# Nanobody designs against a Stappiaceae DinB family protein

The starting design is a nanobody that sets all three CDRs against a patch of helix, strand and loop on its target, a DinB family protein from Stappiaceae. Structures and binding changes alike are computed, not measured in the lab.

Target: MNSYFYLMALNNAYANEKLLGAVCELSDEEFSAPRSGFFPSLKATLNHVLFVDRYYLDALYEEGVGKKVYDAEEISNPGELKSKQAKEDARLVAFCRDLTDKATLRQVATDRGDKGAIEERVDALLLHLFQHQVHHRGQAHAMLSSTRVKPPQLDEFFLEFERDPVAEKHLKTAGMTGWQPK

Starting design: DVQLVESGGGLVQPGGSLRLSCAASGRTDSYADYGWFRQAPGKAREFVVAINWNGVTRDAVSLEGRFTISRDNAKNTVYLQINSLRPEDTAVYYCASNELGSLLSIIRGKPDAYWGQGTLVTVSS

This is the structural model for those sequences.
């Protein structure tokens, strides 16, 4: 079971590297420009992803920062956002790499503000975080279609047939060259 | 079953230092969280310091950083270093651990699984 969380973390890092690589071709003004979507811009969408990742990774690591992760300023430069996102993606990969089956059943506390600290299972938080990432990454990918930059293909990770070279890099770094499901 | 056995307590002068140990027999993995608690005569047991499986530590703010927790996973042992000892630090010191609970449950004084029998620290001139 923990091997699937590790693979999902590697996929997440791959997908963010591909998407944010494309987003980095935009100027700061294009990144911030108003666009149709749930959030008003690529900047707003991708900052939301980063800050929610920080919030849940803080809880998973039990670092005790809680909602104060949101006190940081929104990032206006896509290169800086890419760098900060890659840092958090690496933290998620590291957390999942060492995750045992028993540890997935552990509880950690999330800071729910006025509702106080809520005990939540590690496996539920990881599933929620992966869903949250895919959901908003899809919104940003669609927004990118309204720009001069072509949205990249993000699909080619889990299947060996025509696997993306960036995906193979992530798998190789993890010691999983040529990986396929058991 | 996991059993926790504290040691290293004793009589010490104010301003001294003491290192307590908590041996965790029957522990077969390194994912457990640990906490130190103390109970002074006539008072409720109180949280002192905790460490999670990943090495993150939390201490009681009122203790002014004089209490440091560390762990040696190879020995299944947790340590409490107490510096600048004061007479009010006189207490029975307890080690506690979780099975599946959070670090927060320890901080709140509600570890979900195991308590040691305690070791007495007396600070007196």
């Amino acid at each position: 079971m923990n091997s699937y969380f590790y693979l999902m973390a590697l996929n997440n890092a791959y997908a963010n590297e591909k998407l944010l690589g494309a987003v980095c071709e935009l100027s700061d003004e294009e990144f911030s420009a108003p666009r149709s979507g749930f959030f008003p811009s690529l900047k707003a969408t991708l900052n939301h992803v980063l800050f929610v990742d920080r919030y849940y990774l803080d809880a998973l690591y039990e670092e005790g920062v809680g909602k104060k992760v949101y006190d940081a300023e929104e990032i206006s430069n896509p290169g800086e956002l890419k760098s900060k996102q890659a840092k958090e993606d690496a933290r998620l990969v590291a957390f999942c790499r060492d995750l045992t089956d028993k540890a997935t059943l552990r509880q950690v506390a999330t800071d729910r503000g006025d509702k106080g600290a809520i005990e939540e299972r590690v496996d539920a938080l990881l599933l929620h975080l992966f869903q949250h990432q895919v959901h908003h990454r899809g919104q940003a990918h669609a927004m990118l279609s309204s720009t001069r930059v072509k949205p990249p293909q993000l699909d080619e990770f889990f299947l060996e047939f025509e696997r993306d070279p960036v995906a193979e890099k992530h798998l190789k770094t993890a010691g999983m060259t040529g990986w396929q499901p058991k | 079953d996991v059993q926790l056995v504290e040691s290293g307590g004793g009589l010490v002068q104010p301003g001294g230092s003491l290192r307590l140990s908590c041996a965790a027999s029957g522990r077969t993995d390194s994912y457990a969280d640990y906490g130190w608690f103390r109970q002074a005569p006539g008072k409720a047991r109180e949280f002192v310091v905790a460490i999670n499986w990943n090495g993150v530590t939390r201490d009681a703010v009122s203790l002014e950083g004089r209490f440091t927790i560390s762990r040696d996973n190879a020995k299944n042992t947790v340590y409490l270093q107490i510096n600048s000892l004061r007479p009010e630090d006189t207490a029975v010191y307890y080690c506690a651990s979780n099975e599946l609970g959070s670090l927060l449950s320890i901080i709140r004084g509600k570890p979900d699984a195991y308590w040691g029998q305690g070791t007495l620290v007396t600070v007196s001139s």

Numbering runs sequentially along each chain, not by an antibody scheme. CDR2 lies along the target's Y61 and its acidic loop residues E62 and E63, and reaches target F95. CDR1 meets the target's basic K102 and R106. CDR3 pairs its backbone with target Q107, rests on target V108 and A109, and also contacts target E62.

1. The V56Y variant's engagement with the target likely fades sharply. Binder V56, in CDR2, rests against target E63, and with tyrosine there the nanobody has no reliable placement. The ring may be too bulky for this spot beside the acidic loop.

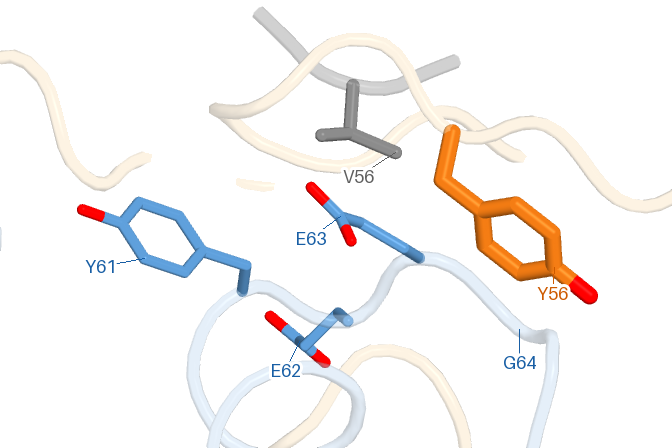
V56Y is shown with the old side chain in gray, the new one in orange, and target Y61, E62, E63 and G64 in blue. Dashes in these pictures mark polar contacts in a single prediction; the text counts only contacts that most of the models share.

2. Grafting D33K onto the running best, still the starting design, is predicted to loosen its grip greatly. Binder D33, in CDR1, forms a salt bridge with target R106 but sits near the like charge of target E62. Lysine reverses both charge relationships, and no dependable pose emerges to explain the loss.

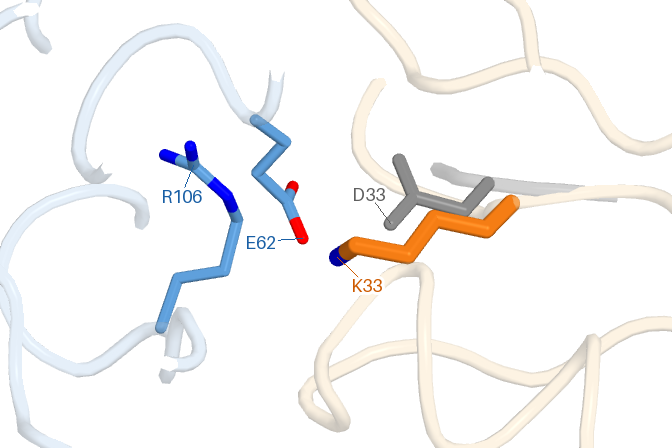
D33K is shown with target E62 and R106.

3. Adding N54L to the binder should make binding tighter. The CDR2 asparagine touches target Y61, while leucine lies against both target Y61 and F95. Neighboring binder W53 also gains contact with target L99 and A103. A nonpolar side chain probably suits this aromatic patch better than an amide, outweighing contacts lost by binder R58 and L100. This design becomes the running best.

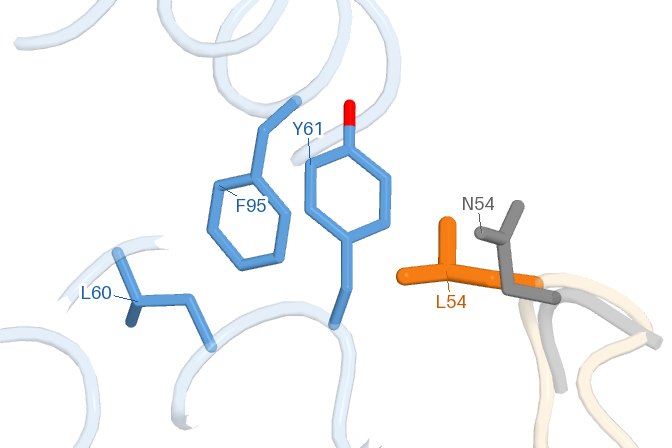
N54L is shown with target L60, Y61 and F95.

4. Consider L103R, which is expected to hurt binding badly. Binder L103, in CDR3, leans on target E62 and hydrogen-bonds to it through the backbone. Arginine could in principle pair with that acid, yet the variant cannot be placed with confidence. The leucine's fit may matter more than an opposite charge.

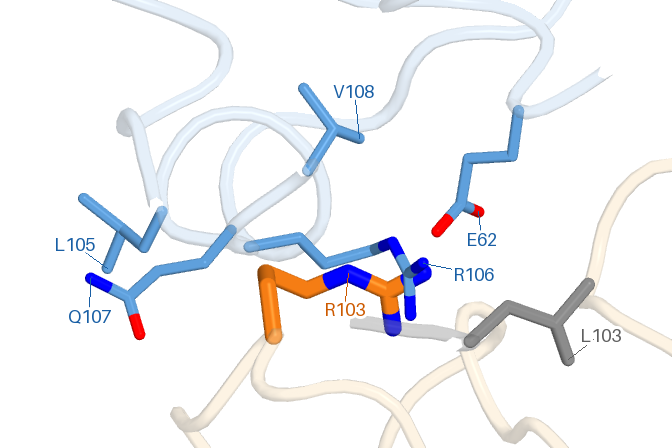
L103R, laid onto the earlier design's pose, is shown with target E62 and L105 through V108.

5. The S102K variant likely engages the target far more weakly. Binder S102 sits against target V108 and hydrogen-bonds to target E119. Lysine keeps neither contact and only grazes target Q107. Binder L100 also loses its backbone pairing with that residue, which suggests that the long side chain pushes CDR3 off the strand.

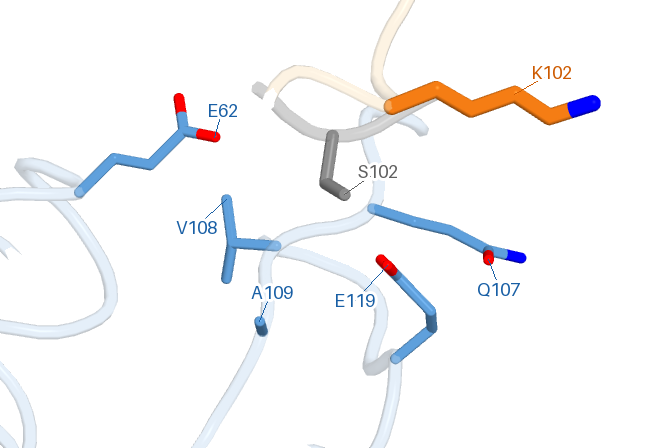
S102K is shown with target Q107, V108, A109 and E119.

6. Putting D33Y on the running best greatly loosens its modelled grip. Tyrosine removes the like charge near target E62 but gives up the salt bridge to target R106, and no trustworthy pose remains. A bulky, neutral ring may be a poor match for a site between two charges.

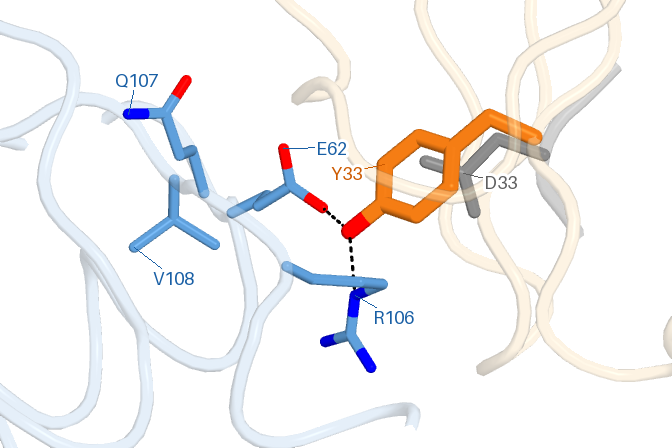
D33Y is shown with target E62, R106, Q107 and V108.

7. Adding S102N should make binding weaker. The asparagine hydrogen-bonds to the backbone of target Q107, replacing the serine's contacts with target V108 and E119. As with lysine, the backbone pairing between binder L100 and target Q107 disappears. Even a modest increase in size seems to unsettle this part of CDR3.

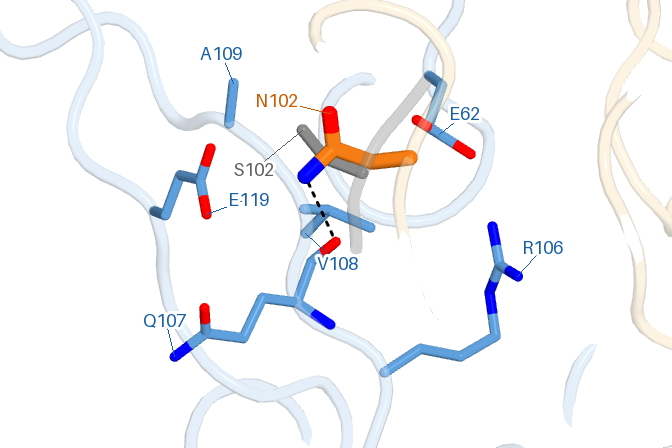
S102N is shown with target R106 through A109 and E119.

8. Next is L100Y, which leaves predicted binding about the same. Tyrosine keeps the leucine's contacts with target L105 and R106, preserves the backbone pairing with target Q107, and adds contact with target K102. The backbone may be what counts here. The edit is not carried forward.

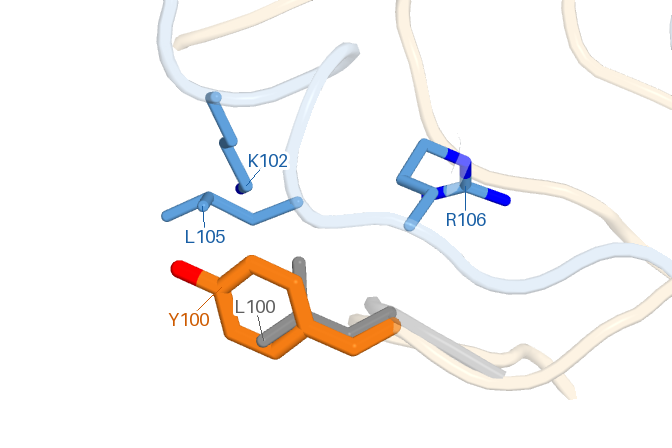
L100Y is shown with target K102, L105 and R106.

9. With V56R, engagement with the target likely fades. In the running best, binder V56 only brushes target Y61 and E62, whereas arginine reaches target E63 and forms a salt bridge. The contacts alone do not explain the decline, though accommodating a long, flexible side chain may cost more than the bridge returns.

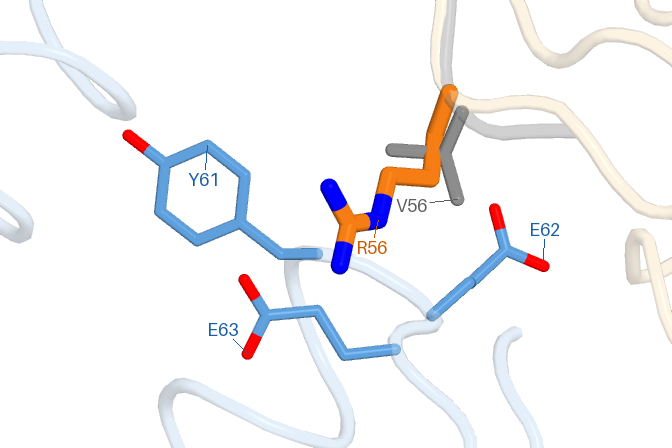
V56R is shown with target Y61, E62 and E63.

10. Grafting N52R onto the running best is expected to loosen its grip severely. Binder N52, in CDR2, hydrogen-bonds to target E62, and the arginine variant finds no convincing position on the target. Despite its complementary charge, arginine is probably too long to reproduce that close polar contact.

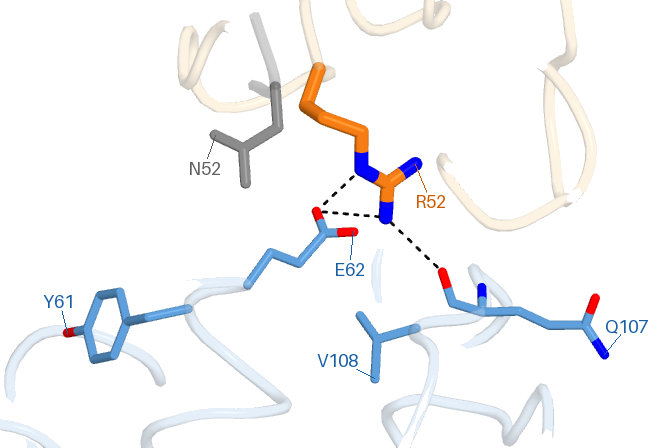
N52R is shown with target Y61, E62, Q107 and V108.

11. Adding Y31S should make little difference to binding. In the running best, binder Y31 of CDR1 only skims target T100 and R106, and serine makes a backbone hydrogen bond to the latter. The ring appears dispensable in this setting, but with no clear gain the tyrosine stays.

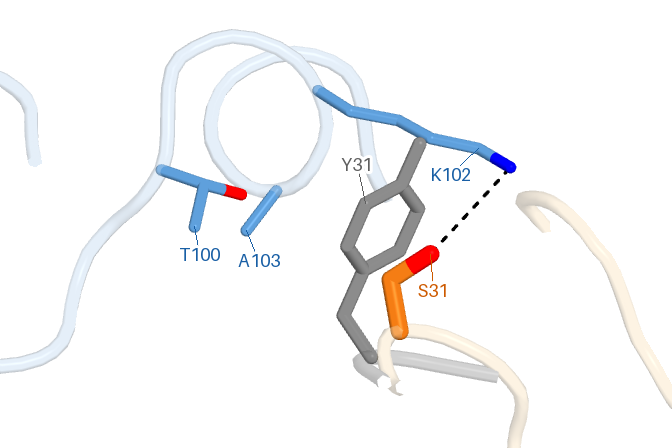
Y31S is shown with target T100, K102 and A103.

12. Take D33K again, now in a binder carrying N54L. It is predicted to help binding. Binder position 33 gives up its salt bridge to target R106, trades the like charge near target E62 for a salt bridge, and hydrogen-bonds to the backbone of target Q107. Binder D29 switches its salt bridge from target K102 to R106, perhaps compensating, while binder E99 loses its bridge to target K102. Only N54L separates this from design 2, so the lysine's benefit depends on that leucine, possibly because it steadies the pose. The running best is now N54L+D33K.

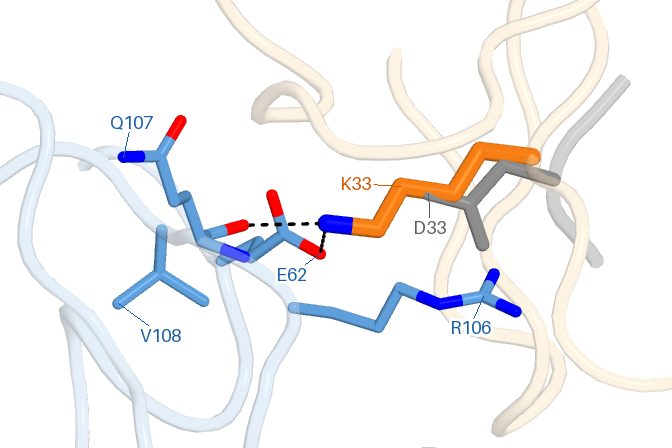
D33K is shown with target E62, R106, Q107 and V108.

13. The N52L variant's engagement likely drops steeply. Binder N52 now hydrogen-bonds to both target E62 and the backbone of target Y61. Leucine is similar in size, but its side chain can make neither bond, and the variant has no reliable pose. This points to a need for the polar amide.

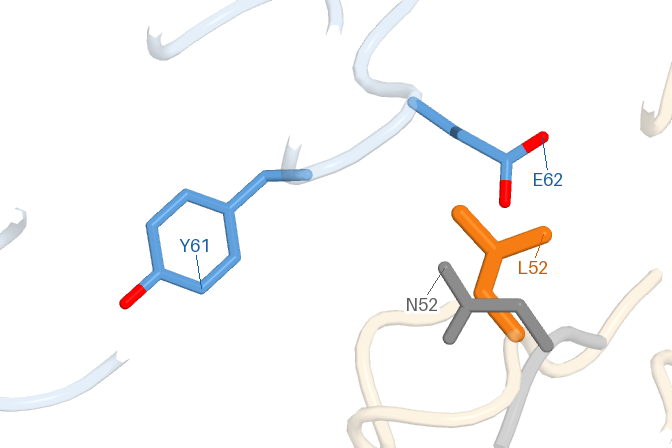
N52L is shown with target Y61 and E62.

14. Placing N52G on the running best greatly weakens its computed grip. Glycine drops the asparagine's hydrogen bonds and keeps no consistent contact with the target. Binder V56 also parts from target Y61, and binder R58 from target E63. With longer, nonpolar and minimal replacements all faring badly, the asparagine appears to anchor CDR2.

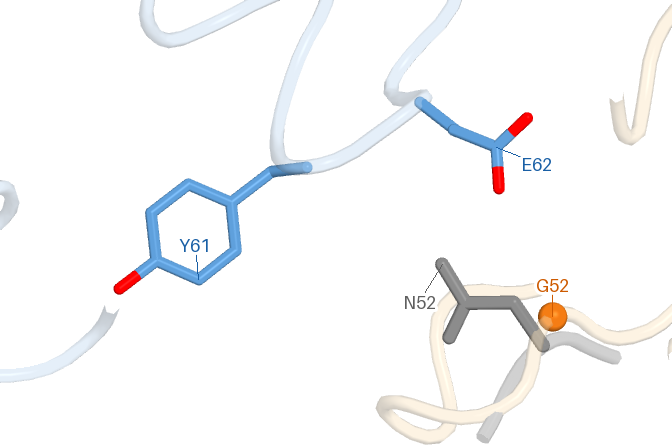
N52G is shown with target Y61 and E62.

15. Adding E99H should leave binding much as it is. In the running best, binder E99 of CDR3 hydrogen-bonds to target R106 through its backbone, and histidine does the same. Binder V56 loses contact with target Y61 at no evident cost. The edit is not kept.

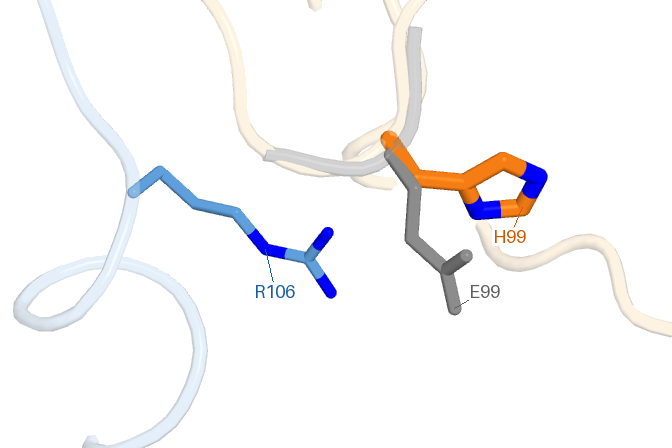
E99H is shown with target R106.

16. Consider E99K, which makes no appreciable change to predicted binding. The backbone bond to target R106 again survives, and binder V56 again leaves target Y61. Tolerance of a full charge reversal suggests that this side chain contributes little here. The running best keeps its glutamate.

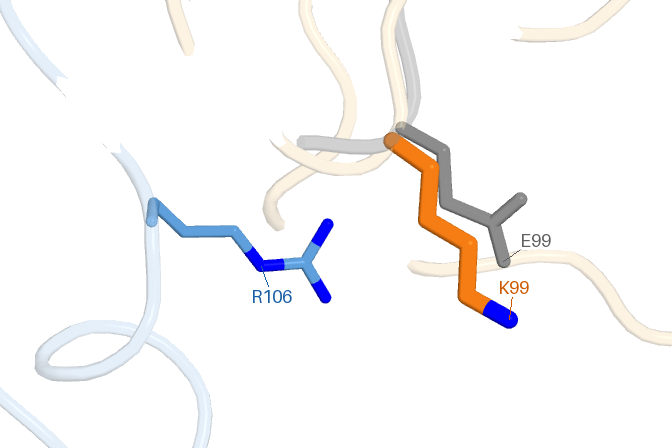
E99K is shown with target R106.

17. The V56E variant's engagement with the target likely fades a great deal. Binder V56 lies against target Y61 and E63. Glutamate keeps only the latter contact, setting acid beside acid, and binder R58 loses its own contact with target E63. Repulsion probably adds to this position's poor tolerance of larger side chains.

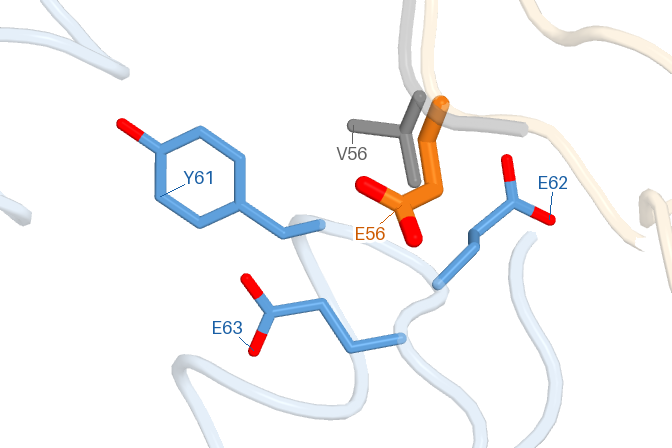
V56E is shown with target Y61, E62 and E63.

The best design overall is design 12, N54L+D33K. It is predicted to bind far better than the starting design, with moderate confidence in the modelled interface.

Final design: DVQLVESGGGLVQPGGSLRLSCAASGRTDSYAKYGWFRQAPGKAREFVVAINWLGVTRDAVSLEGRFTISRDNAKNTVYLQINSLRPEDTAVYYCASNELGSLLSIIRGKPDAYWGQGTLVTVSS

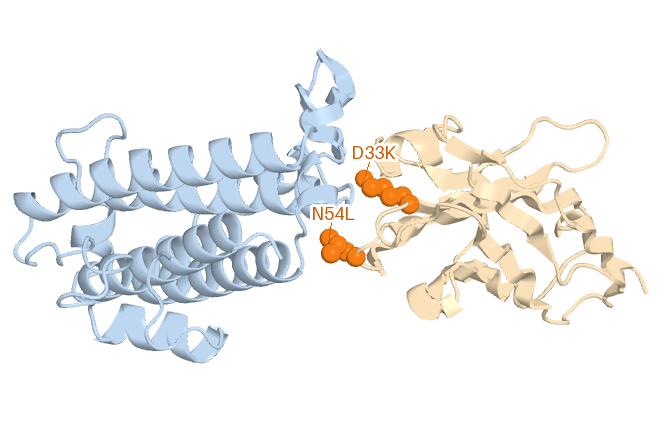
The final complex shows the target in pale blue and the binder in pale orange, with the N54L and D33K side chains as orange spheres.

The predictions favor a binder that covers the target's aromatic patch and surrounds target E62 with well-fitted partners. That means a nonpolar leucine at binder position 54 against target Y61 and F95, an asparagine at binder 52 for hydrogen bonds and, once that leucine is present, a lysine at binder 33 for a salt bridge. In CDR3 they favor a small serine at 102 facing target V108 and E119, leucine over arginine at binder 103, and intact backbone pairing between binder 100 and target Q107. Binder positions 31, 99 and 100 tolerate the replacements tried, without gain. The predictions weigh against replacing binder N52, putting tyrosine at binder 33, enlarging binder 56 or 102, and placing an acid beside target E63. Positive charge near the acidic loop is not enough by itself, since arginine at binder 52, 56 or 103 lowers predicted binding.